Mutations in a nanobody designed against a Leptospira DUF3347 protein

The target is the DUF3347 domain-containing protein of Leptospira ryugenii.

Target sequence: MVERLFLENEKVHELLLKDPTKAHLTTIKQILNEASKSENSNFKIWAEQSSQFFLENPKGEDDLYQKLSDFSLKLLELKKISQYQGKYNKFYCPMVDKYWVSQDTVVRNPYAEDMRDCGELLTE

Starting nanobody, numbered sequentially along its chain: QVQLQESGGGLVQAGGSLRLSCAVSGITVSTYNMYWYRQAPGKQRELVAIILKSGRAGYADSAKGRFTISRDNTKNTVYLQMDNLKPEDTAVYYCNAFSNSVRYWGQGTQVTVSS

In silico complex, binder last:
């Protein structure tokens, strides 16, 4: 479950970089629905809180990116509560004021088509 | 020992120009993304301009077409050229560098635009 969420987030990250018209939230929402039925109360609560970002379909590109930014921060929270050992980095770009999480070790900003190198690698 | 020192602020009439400078020591500006922020009284600090390591510049909507960020690597200095100033540009302007979850701030320089 945890690994599936990180893998799906990585797929969306790559789609935003290569072909953003194919980026969608369907699989993330499906996994969150499964997680909300977990017998582990911490995962259930986390999934319920995270699902709030996706109750409505995005109202455009900036709204989609804000939802993904918020979800990226929830994924880092999930990594802590699950003690998941996957190697993922936190990034932030002040120009768009948004976060992303990826296995990348260099900045590849999914939200700034004209400034893919805009961002800072953050340490946890 | 990282120091960012802004200068060039002051009082100017609307429609006028100012050039801000940020003299940097302790880091090499060409290896960092460098920023200008501003903060008006009672408002949150906001990004004005960025110059990336690559030399590419970006601007907030409020600054586009009027402000130009630039960098002189031989002087280790970042500039903000501000043209066609408006009263809404009145703020303290801060130079900033960000790397590895550490922000370095300058002391700020006051820009006041009178109508």
């Amino acid at each position: 479950m945890v690994e599936r969420l990180f893998l799906e987030n990585e797929k969306v990250h790559e789609l935003l970089l290569k072909d953003p018209t194919k980026a969608h939230l369907t699989t993330i929402k499906q996994i969150l629905n499964e997680a909300s039925k977990s017998e582990n109360s911490n995962f259930k609560i986390w999934a319920e809180q995270s699902s709030q970002f996706f109750l409505e379909n995005p109202k455009g590109e900036d709204d989609l990116y804000q939802k993904l930014s918020d979800f990226s921060l929830k994924l880092l929270e999930l990594k802590k509560i699950s003690q998941y050992q996957g190697k993922y980095n936190k990034f932030y770009c002040p120009m768009v004021d948004k976060y992303w999480v990826s296995q990348d070790t260099v900045v590849r900003n999914p939200y700034a088509e004209d400034m893919r190198d805009c961002g800072e690698l953050l340490t946890e | 020992q990282v120091q960012l020192q802004e200068s060039g602020g002051g009082l100017v009439q609307a429609g006028g120009s100012l050039r801000l400078s940020c003299a940097v020591s302790g880091i090499t500006v060409s290896t960092y993304n460098m920023y200008w922020y501003r903060q008006a009284p009672g408002k949150q600090r906001e990004l004005v301009a960025i110059i990336l390591k690559s030399g590419r510049a970006g601007y907030a909507d409020s600054a586009k077409g009027r402000f130009t960020i630039s960098r002189d690597n031989t002087k280790n200095t970042v500039y903000l050229q501000m043209d066609n100033l408006k009263p809404e540009d009145t703020a303290v302007y801060y130079c900033n560098a960000f790397s590895n979850s550490v922000r370095y701030w300058g002391q700020g320089t006051q820009v006041t635009v009178s109508s």

All structures and binding outcomes here are computed predictions, not measurements.

1. For R56Y, the model expects binding to fall sharply. In the starting design, the binder's CDR2 residue Arg56 lies against target Met115, whereas the mutant has no reliably placed complex. Met115 sits between target Asp114 and Asp117, so a flexible, positive side chain probably suits this acidic loop better than a neutral ring. The starting design remains the running best.

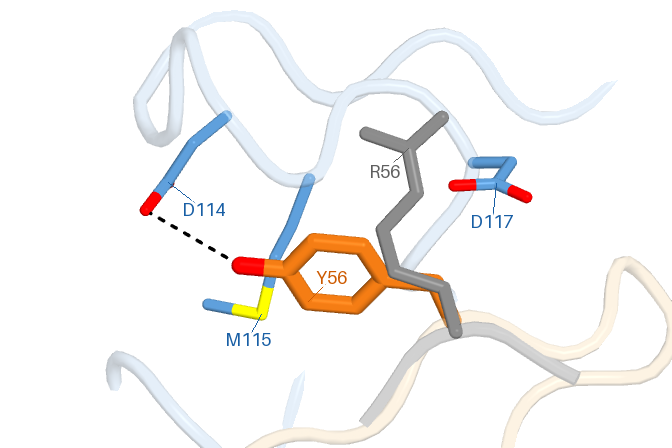
R56Y beside target Asp114, Met115 and Asp117, with the old side chain in gray, the new one in orange and target residues in blue. Each close-up shows one of several predicted models, with close polar atoms joined by dashes; the discussion ignores those that don't recur across predictions.

2. In the L52N mutant, the predicted interaction with the target is greatly weakened. Binder Leu52, in CDR2, rests against target Met115, Asp117 and Cys118, and with asparagine the model finds no convincing arrangement of the chains. A polar amide is likely a poor substitute for leucine's nonpolar surface here.

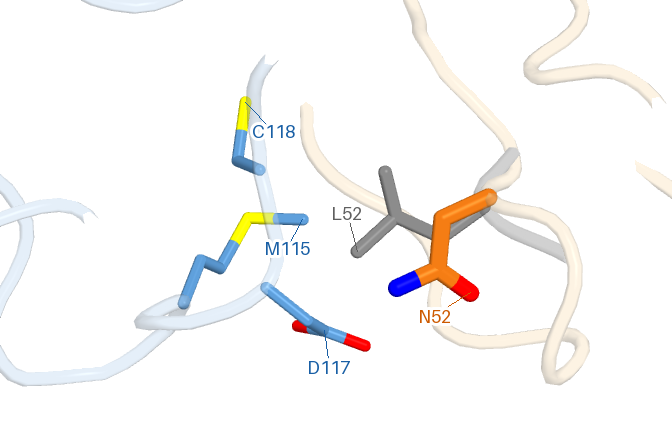
L52N, laid onto the earlier design's pose, with target Met115, Asp117 and Cys118.

3. The predicted effect of F98M is favorable for binding. The binder's CDR3 residue 98 contacts target Glu120 and Leu122 both before and after, so the contacts do not explain the gain, although a flexible methionine may settle against them more easily. This mutant becomes the running best.

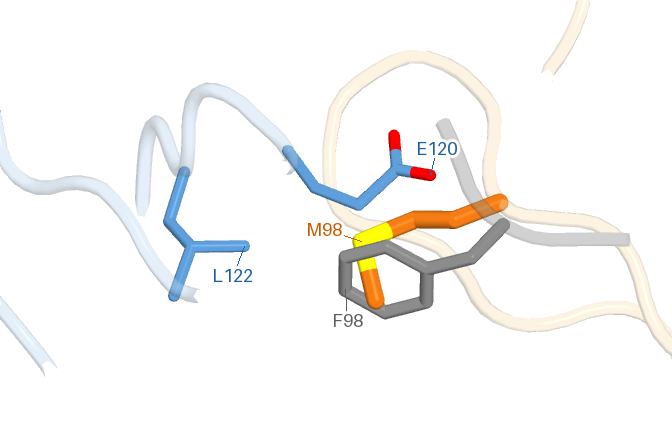
F98M with target Glu120 and Leu122.

4. When Y59P is introduced, the modelled complex is much weaker. Binder Tyr59, in CDR2, only grazes target Met95, which seems too little to explain why the mutant cannot be placed with confidence. Proline restricts the backbone and lacks an amide hydrogen, so it may disturb the structure supporting CDR2.

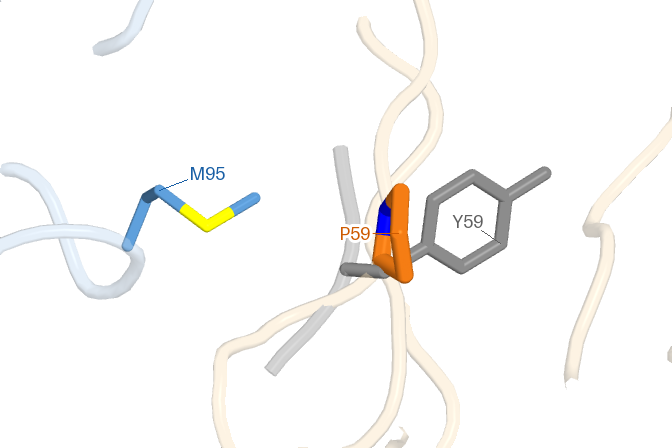
Y59P with target Met95.

5. For Y35F, the model expects binding to drop steeply. Binder Tyr35, in CDR1, lies against target Pro94 and Glu120 and hydrogen-bonds to the latter. Phenylalanine lacks only the hydroxyl, yet no dependable binding mode remains, which suggests that this hydrogen bond anchors the interface.

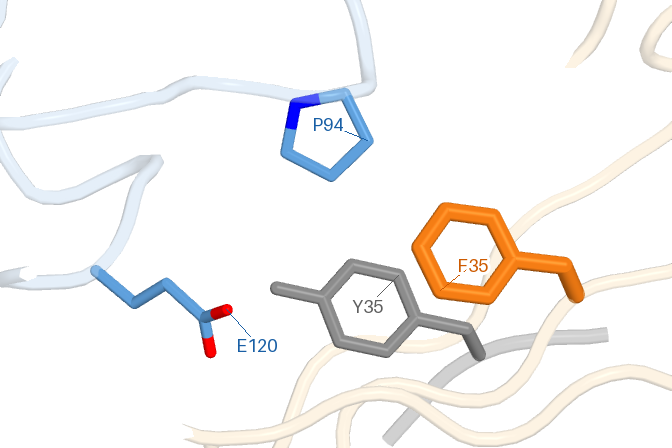
Y35F with target Pro94 and Glu120.

6. In the L52Q mutant, the computed interaction is much weaker. The binder gives up leucine's packing against target Met115, Asp117 and Cys118, and its position becomes uncertain. Glutamine is longer than asparagine and also fares badly, pointing to polarity or shape rather than reach as the problem.

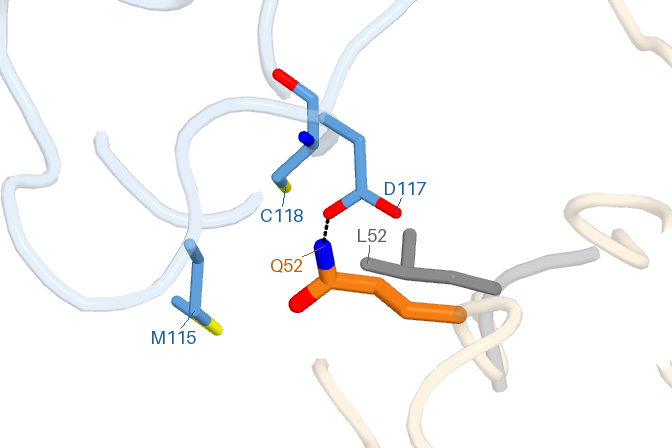
L52Q with target Met115, Asp117 and Cys118.

7. The predicted effect of N33D is strongly unfavorable. Binder Asn33, in CDR1, hydrogen-bonds to target Glu120 and the backbone of Gly119, while the mutant yields no credible complex. Aspartate has nearly the same shape, but it loses the amide donor and brings a negative charge that Glu120 probably repels.

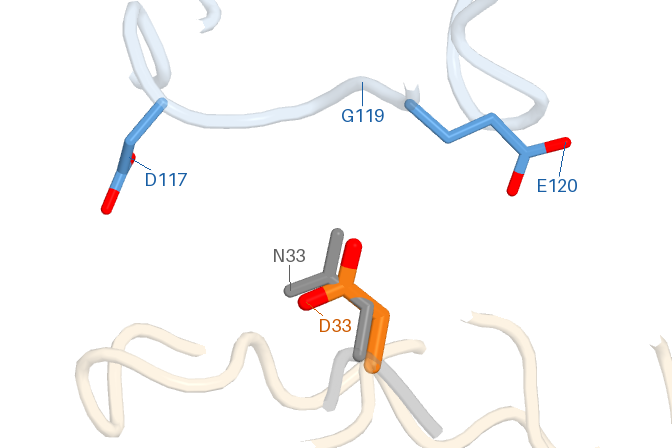
N33D with target Asp117, Gly119 and Glu120.

8. When N33D and N100G are introduced together, the modelled complex is far weaker and its geometry is unresolved. Beforehand, binder Asn33 bonds to target Gly119 and Glu120, while Asn100 in CDR3 only brushes target Thr123. N33D alone is enough for a loss this large, and the glycine does not rescue it.

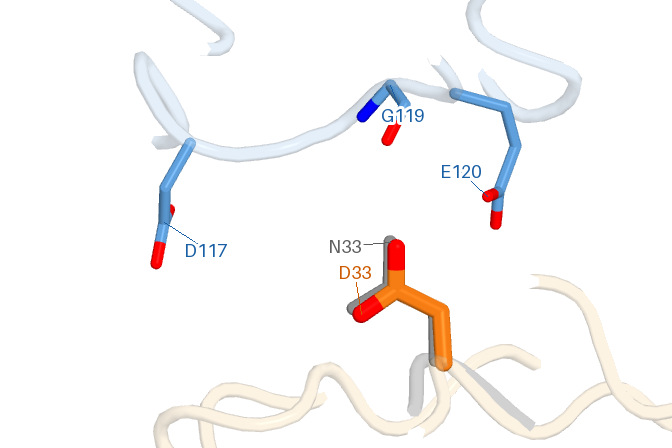
N33D in the double mutant, laid onto the earlier design's pose, with target Asp117, Gly119 and Glu120.

9. For S101Y, the model expects a large fall in binding. Binder Ser101, in CDR3, hydrogen-bonds to the backbone and side chain of target Thr123, and the tyrosine mutant has no well-defined placement. Its bulky ring probably cannot fit where serine approaches the target chain so closely.

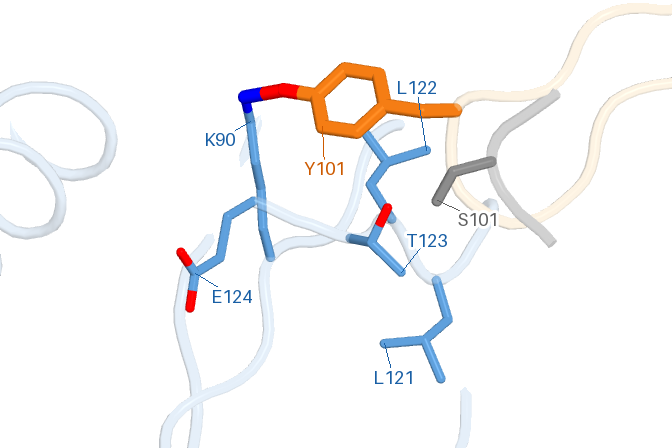
S101Y with target Lys90 and Leu121 through Glu124.

10. In the S101N mutant, the predicted interaction is roughly preserved. Binder Asn101 keeps the hydrogen bond to the backbone of target Thr123, loses the one to its side chain, and adds packing against Leu122 and Thr123. These changes appear to offset each other, and the running best retains serine.

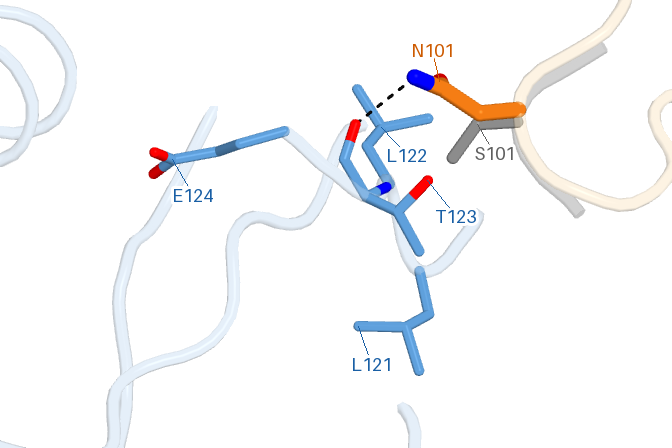
S101N with target Leu121 through Glu124.

11. The combined effect of S101T and R103L is predicted to be strongly unfavorable. In the running best, binder Ser101 bonds to target Thr123, and Arg103, also in CDR3, has only marginal contact with target Tyr92. The mutant gives no trustworthy complex. Threonine's branch may crowd the site, or arginine's charge may matter, but the two causes cannot be separated.

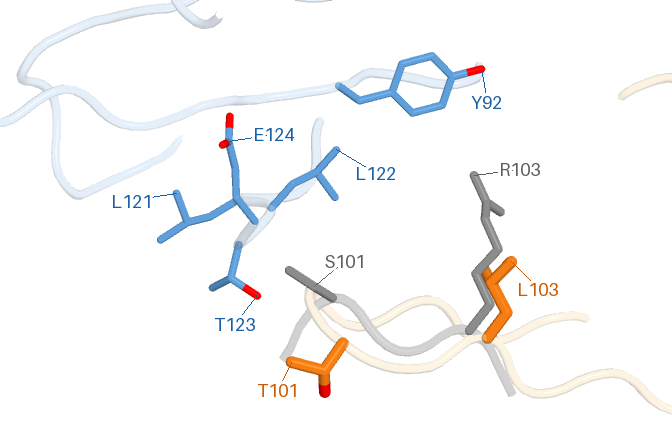
S101T and R103L with target Tyr92 and Leu121 through Glu124.

12. When R56K and S99L are introduced, the modelled complex is tighter. In the running best, binder Arg56 contacts target Met115 and forms a salt bridge with Asp117. Lysine keeps both and adds a hydrogen bond to the backbone of target Asp114. Binder residue 99, in CDR3, makes no consistent target contact as serine or leucine, though it could influence the loop's shape. Neither mutation can be credited alone, and both are carried forward.

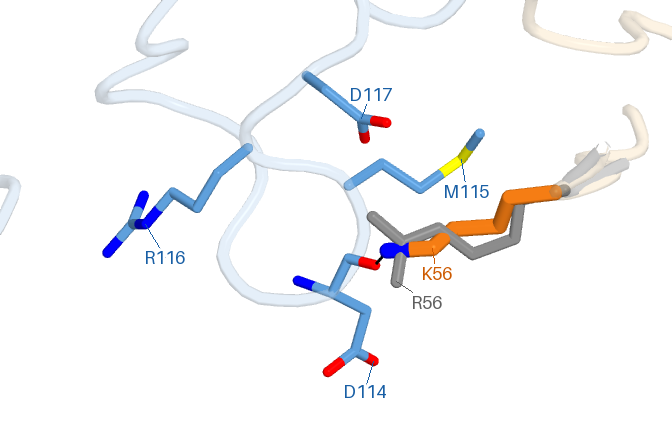
R56K with target Asp114, Met115, Arg116 and Asp117.

13. For Y35V with L52I, the model expects binding to fall markedly. Binder Tyr35 engages target Pro94 and Glu120, and Leu52 covers target Met115, Asp117 and Cys118; with both replaced, no clear binding mode emerges. Losing the tyrosine hydroxyl could account for this, as Y35F suggests, so whether position 52 tolerates isoleucine is unresolved.

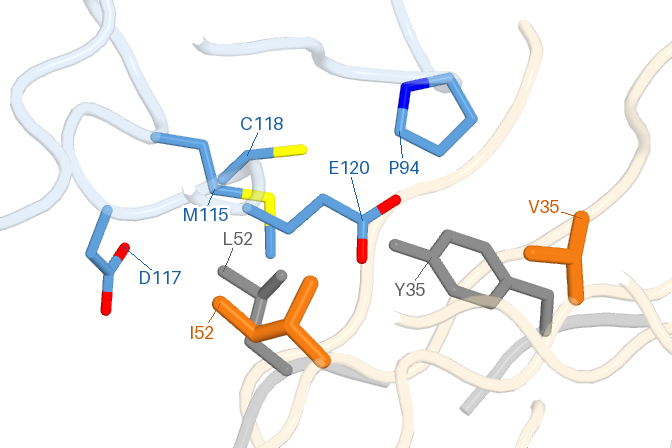
Y35V and L52I with target Pro94, Met115, Asp117, Cys118 and Glu120.

14. In the M98W mutant, the predicted interaction is strengthened. Binder Met98 touches only target Glu120 in the running best, whereas tryptophan spans Tyr92, Glu120 and Leu122. Binder Ser101 also gains contact with target Leu122. The broad indole ring probably covers this patch more fully, and the mutant becomes the running best.

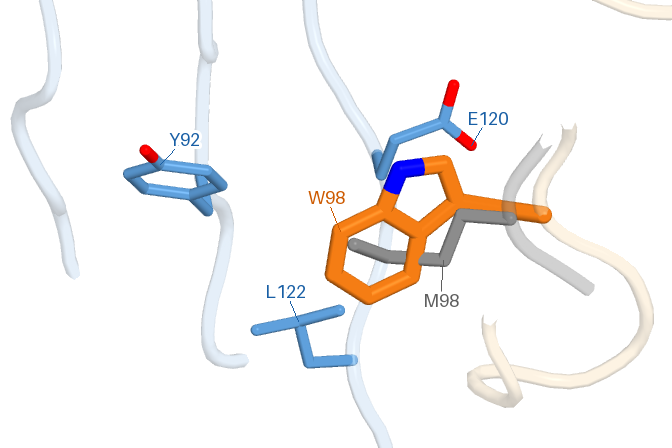
M98W with target Tyr92, Glu120 and Leu122.

15. The predicted effect of S54I is unfavorable for binding. Binder Ser54, in CDR2, hydrogen-bonds to target Asp117. Isoleucine still touches that residue but cannot bond to it through its side chain, so the likely cost is a carboxylate left facing hydrocarbon instead of a hydroxyl.

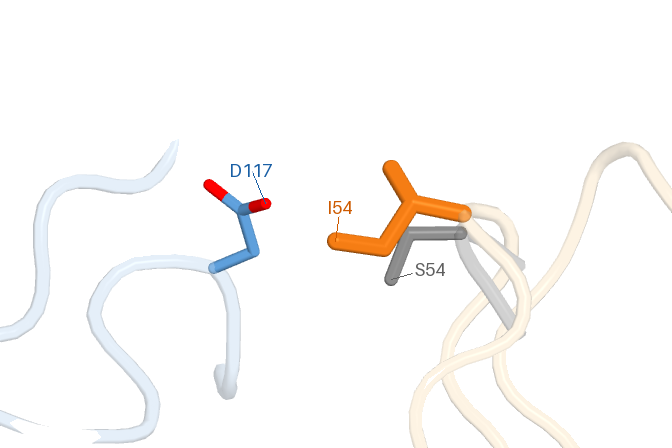
S54I with target Asp117.

16. When Y35F is introduced again, now alongside Trp98, the modelled complex is much weaker. Binder Phe35 stays against target Pro94 but loses both the packing and the hydrogen bond with Glu120. Elsewhere, binder Asn33 loses its bond to target Gly119, and binder Trp98 and Ser101 lose contact with target Leu122. Trp98 gains contact with target Pro94, while binder Asn100 gains a backbone hydrogen bond with target Glu120 and contact with Leu121. These additions do not compensate, suggesting that the hydroxyl helps align the wider interface.

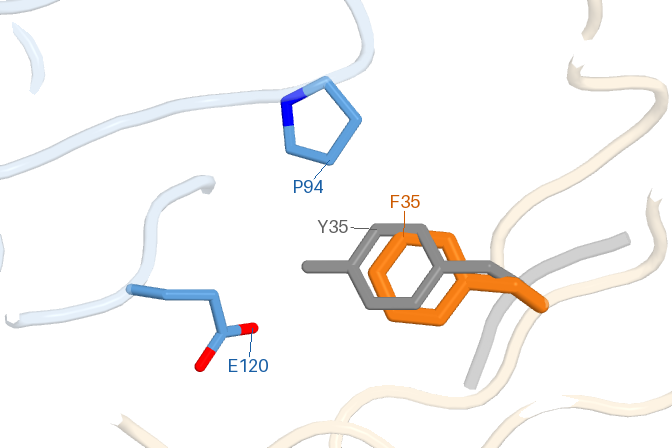
Y35F with target Pro94 and Glu120.

17. For Y32N with K56R, the model expects binding to hold about steady. Binder residue 32, in CDR1, has no lasting target contact in either form. Arg56 keeps lysine's contact with target Met115 and its salt bridge with Asp117. It also bonds to the backbone of target Asp114, which lysine no longer does in the running best. Either positive residue therefore seems workable, although Y32N could mask a difference. Neither mutation is kept.

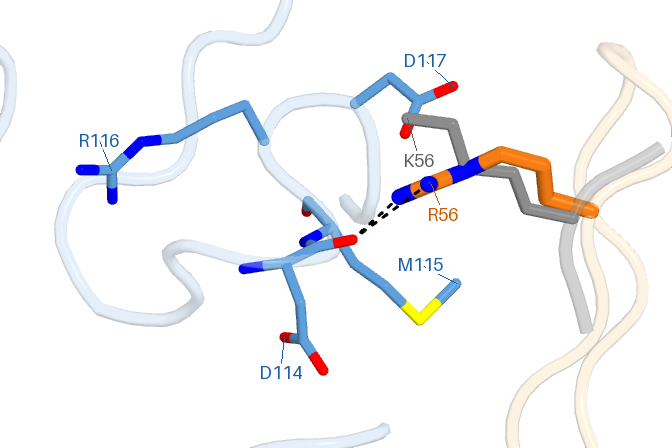
K56R with target Asp114, Met115, Arg116 and Asp117.

18. In the L52K mutant, the computed interaction is severely weakened. Binder Leu52 sits against target Met115, Asp117 and Cys118, and although lysine might in principle pair with the aspartate, the model cannot settle on a complex. Together with the asparagine and glutamine mutants, this suggests that the site needs nonpolar packing.

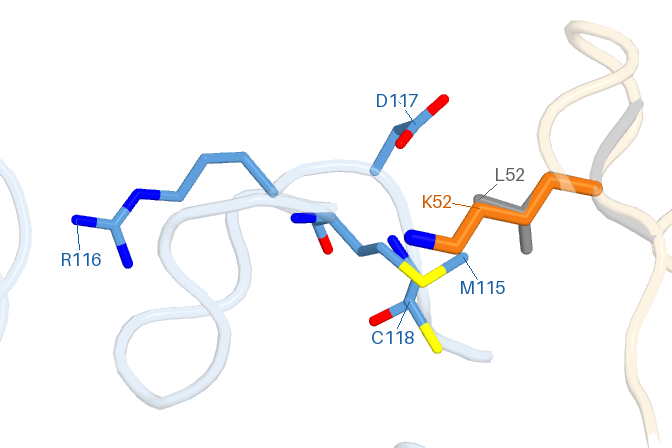
L52K, laid onto the earlier design's pose, with target Met115 through Cys118.

19. The combined effect of K56R and W98G is predicted to be strongly unfavorable. Binder Gly98 scarcely reaches target Glu120, where tryptophan covers Tyr92, Glu120 and Leu122. Binder Arg56 keeps contact with target Met115 and bonds to the Asp114 backbone, but lacks the Asp117 salt bridge. Target Glu120 gains a salt bridge with binder Arg103 while losing its bond to Asn33 and its packing with Tyr35, and binder Ser101 loses contact with target Leu122. Because K56R is tolerated alongside Y32N, removal of the indole is the likelier cause, though it is not tested alone.

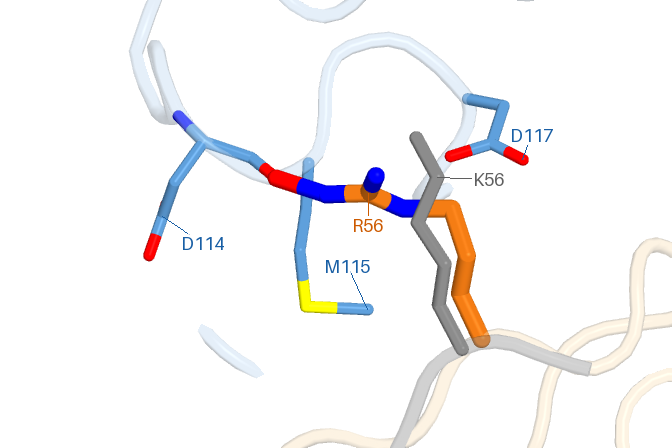
K56R with target Asp114, Met115 and Asp117.

The best design overall is mutant 14, which differs from the start by R56K, F98W and S99L. It is predicted to bind far better than the starting nanobody, and its interface is modelled with confidence.

Final sequence: QVQLQESGGGLVQAGGSLRLSCAVSGITVSTYNMYWYRQAPGKQRELVAIILKSGKAGYADSAKGRFTISRDNTKNTVYLQMDNLKPEDTAVYYCNAWLNSVRYWGQGTQVTVSS

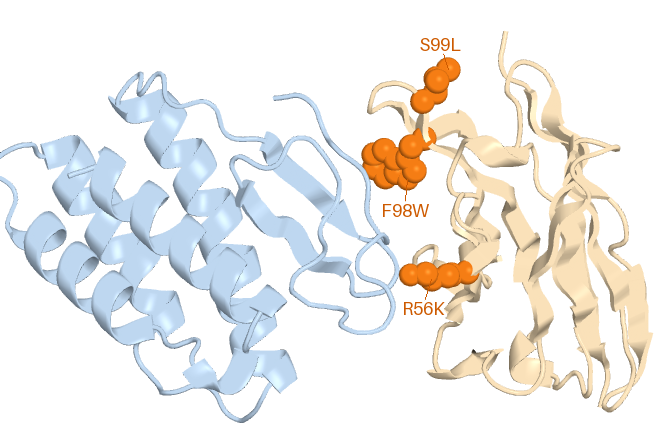
The whole final complex, with the target in pale blue, the binder in pale orange and the side chains changed by R56K, F98W and S99L as orange spheres.

The predictions favor a binder that grips the target's loop residues from Met115 to Thr123, together with Tyr92, Pro94 and Met95. Around target Glu120, they favor neutral hydrogen-bond donors: a tyrosine with its hydroxyl at binder position 35, and an asparagine at 33 that also reaches the target backbone at Gly119. Binder position 98 does best with a large hydrophobic side chain, with tryptophan extending across target Tyr92, Glu120 and Leu122. Fit probably matters as well as size, since methionine outperforms phenylalanine.

Around target Met115 and Asp117, the favored binder residues are a nonpolar leucine at 52, a hydrogen-bonding serine at 54, and a positive lysine, or probably arginine, at 56. Binder position 101 suits a small polar residue, serine or asparagine, that can bond to the backbone of target Thr123. Binder Leu47 lies against target Pro94 and Met95, and binder Ile50 against Met95, though neither position is tested.

The predictions argue against polar or charged replacements for Leu52, a negative charge at 33, loss of the hydroxyl at 35, isoleucine at 54, tyrosine at 56 or 101, proline at 59 and, most likely, removal of the side chain at 98.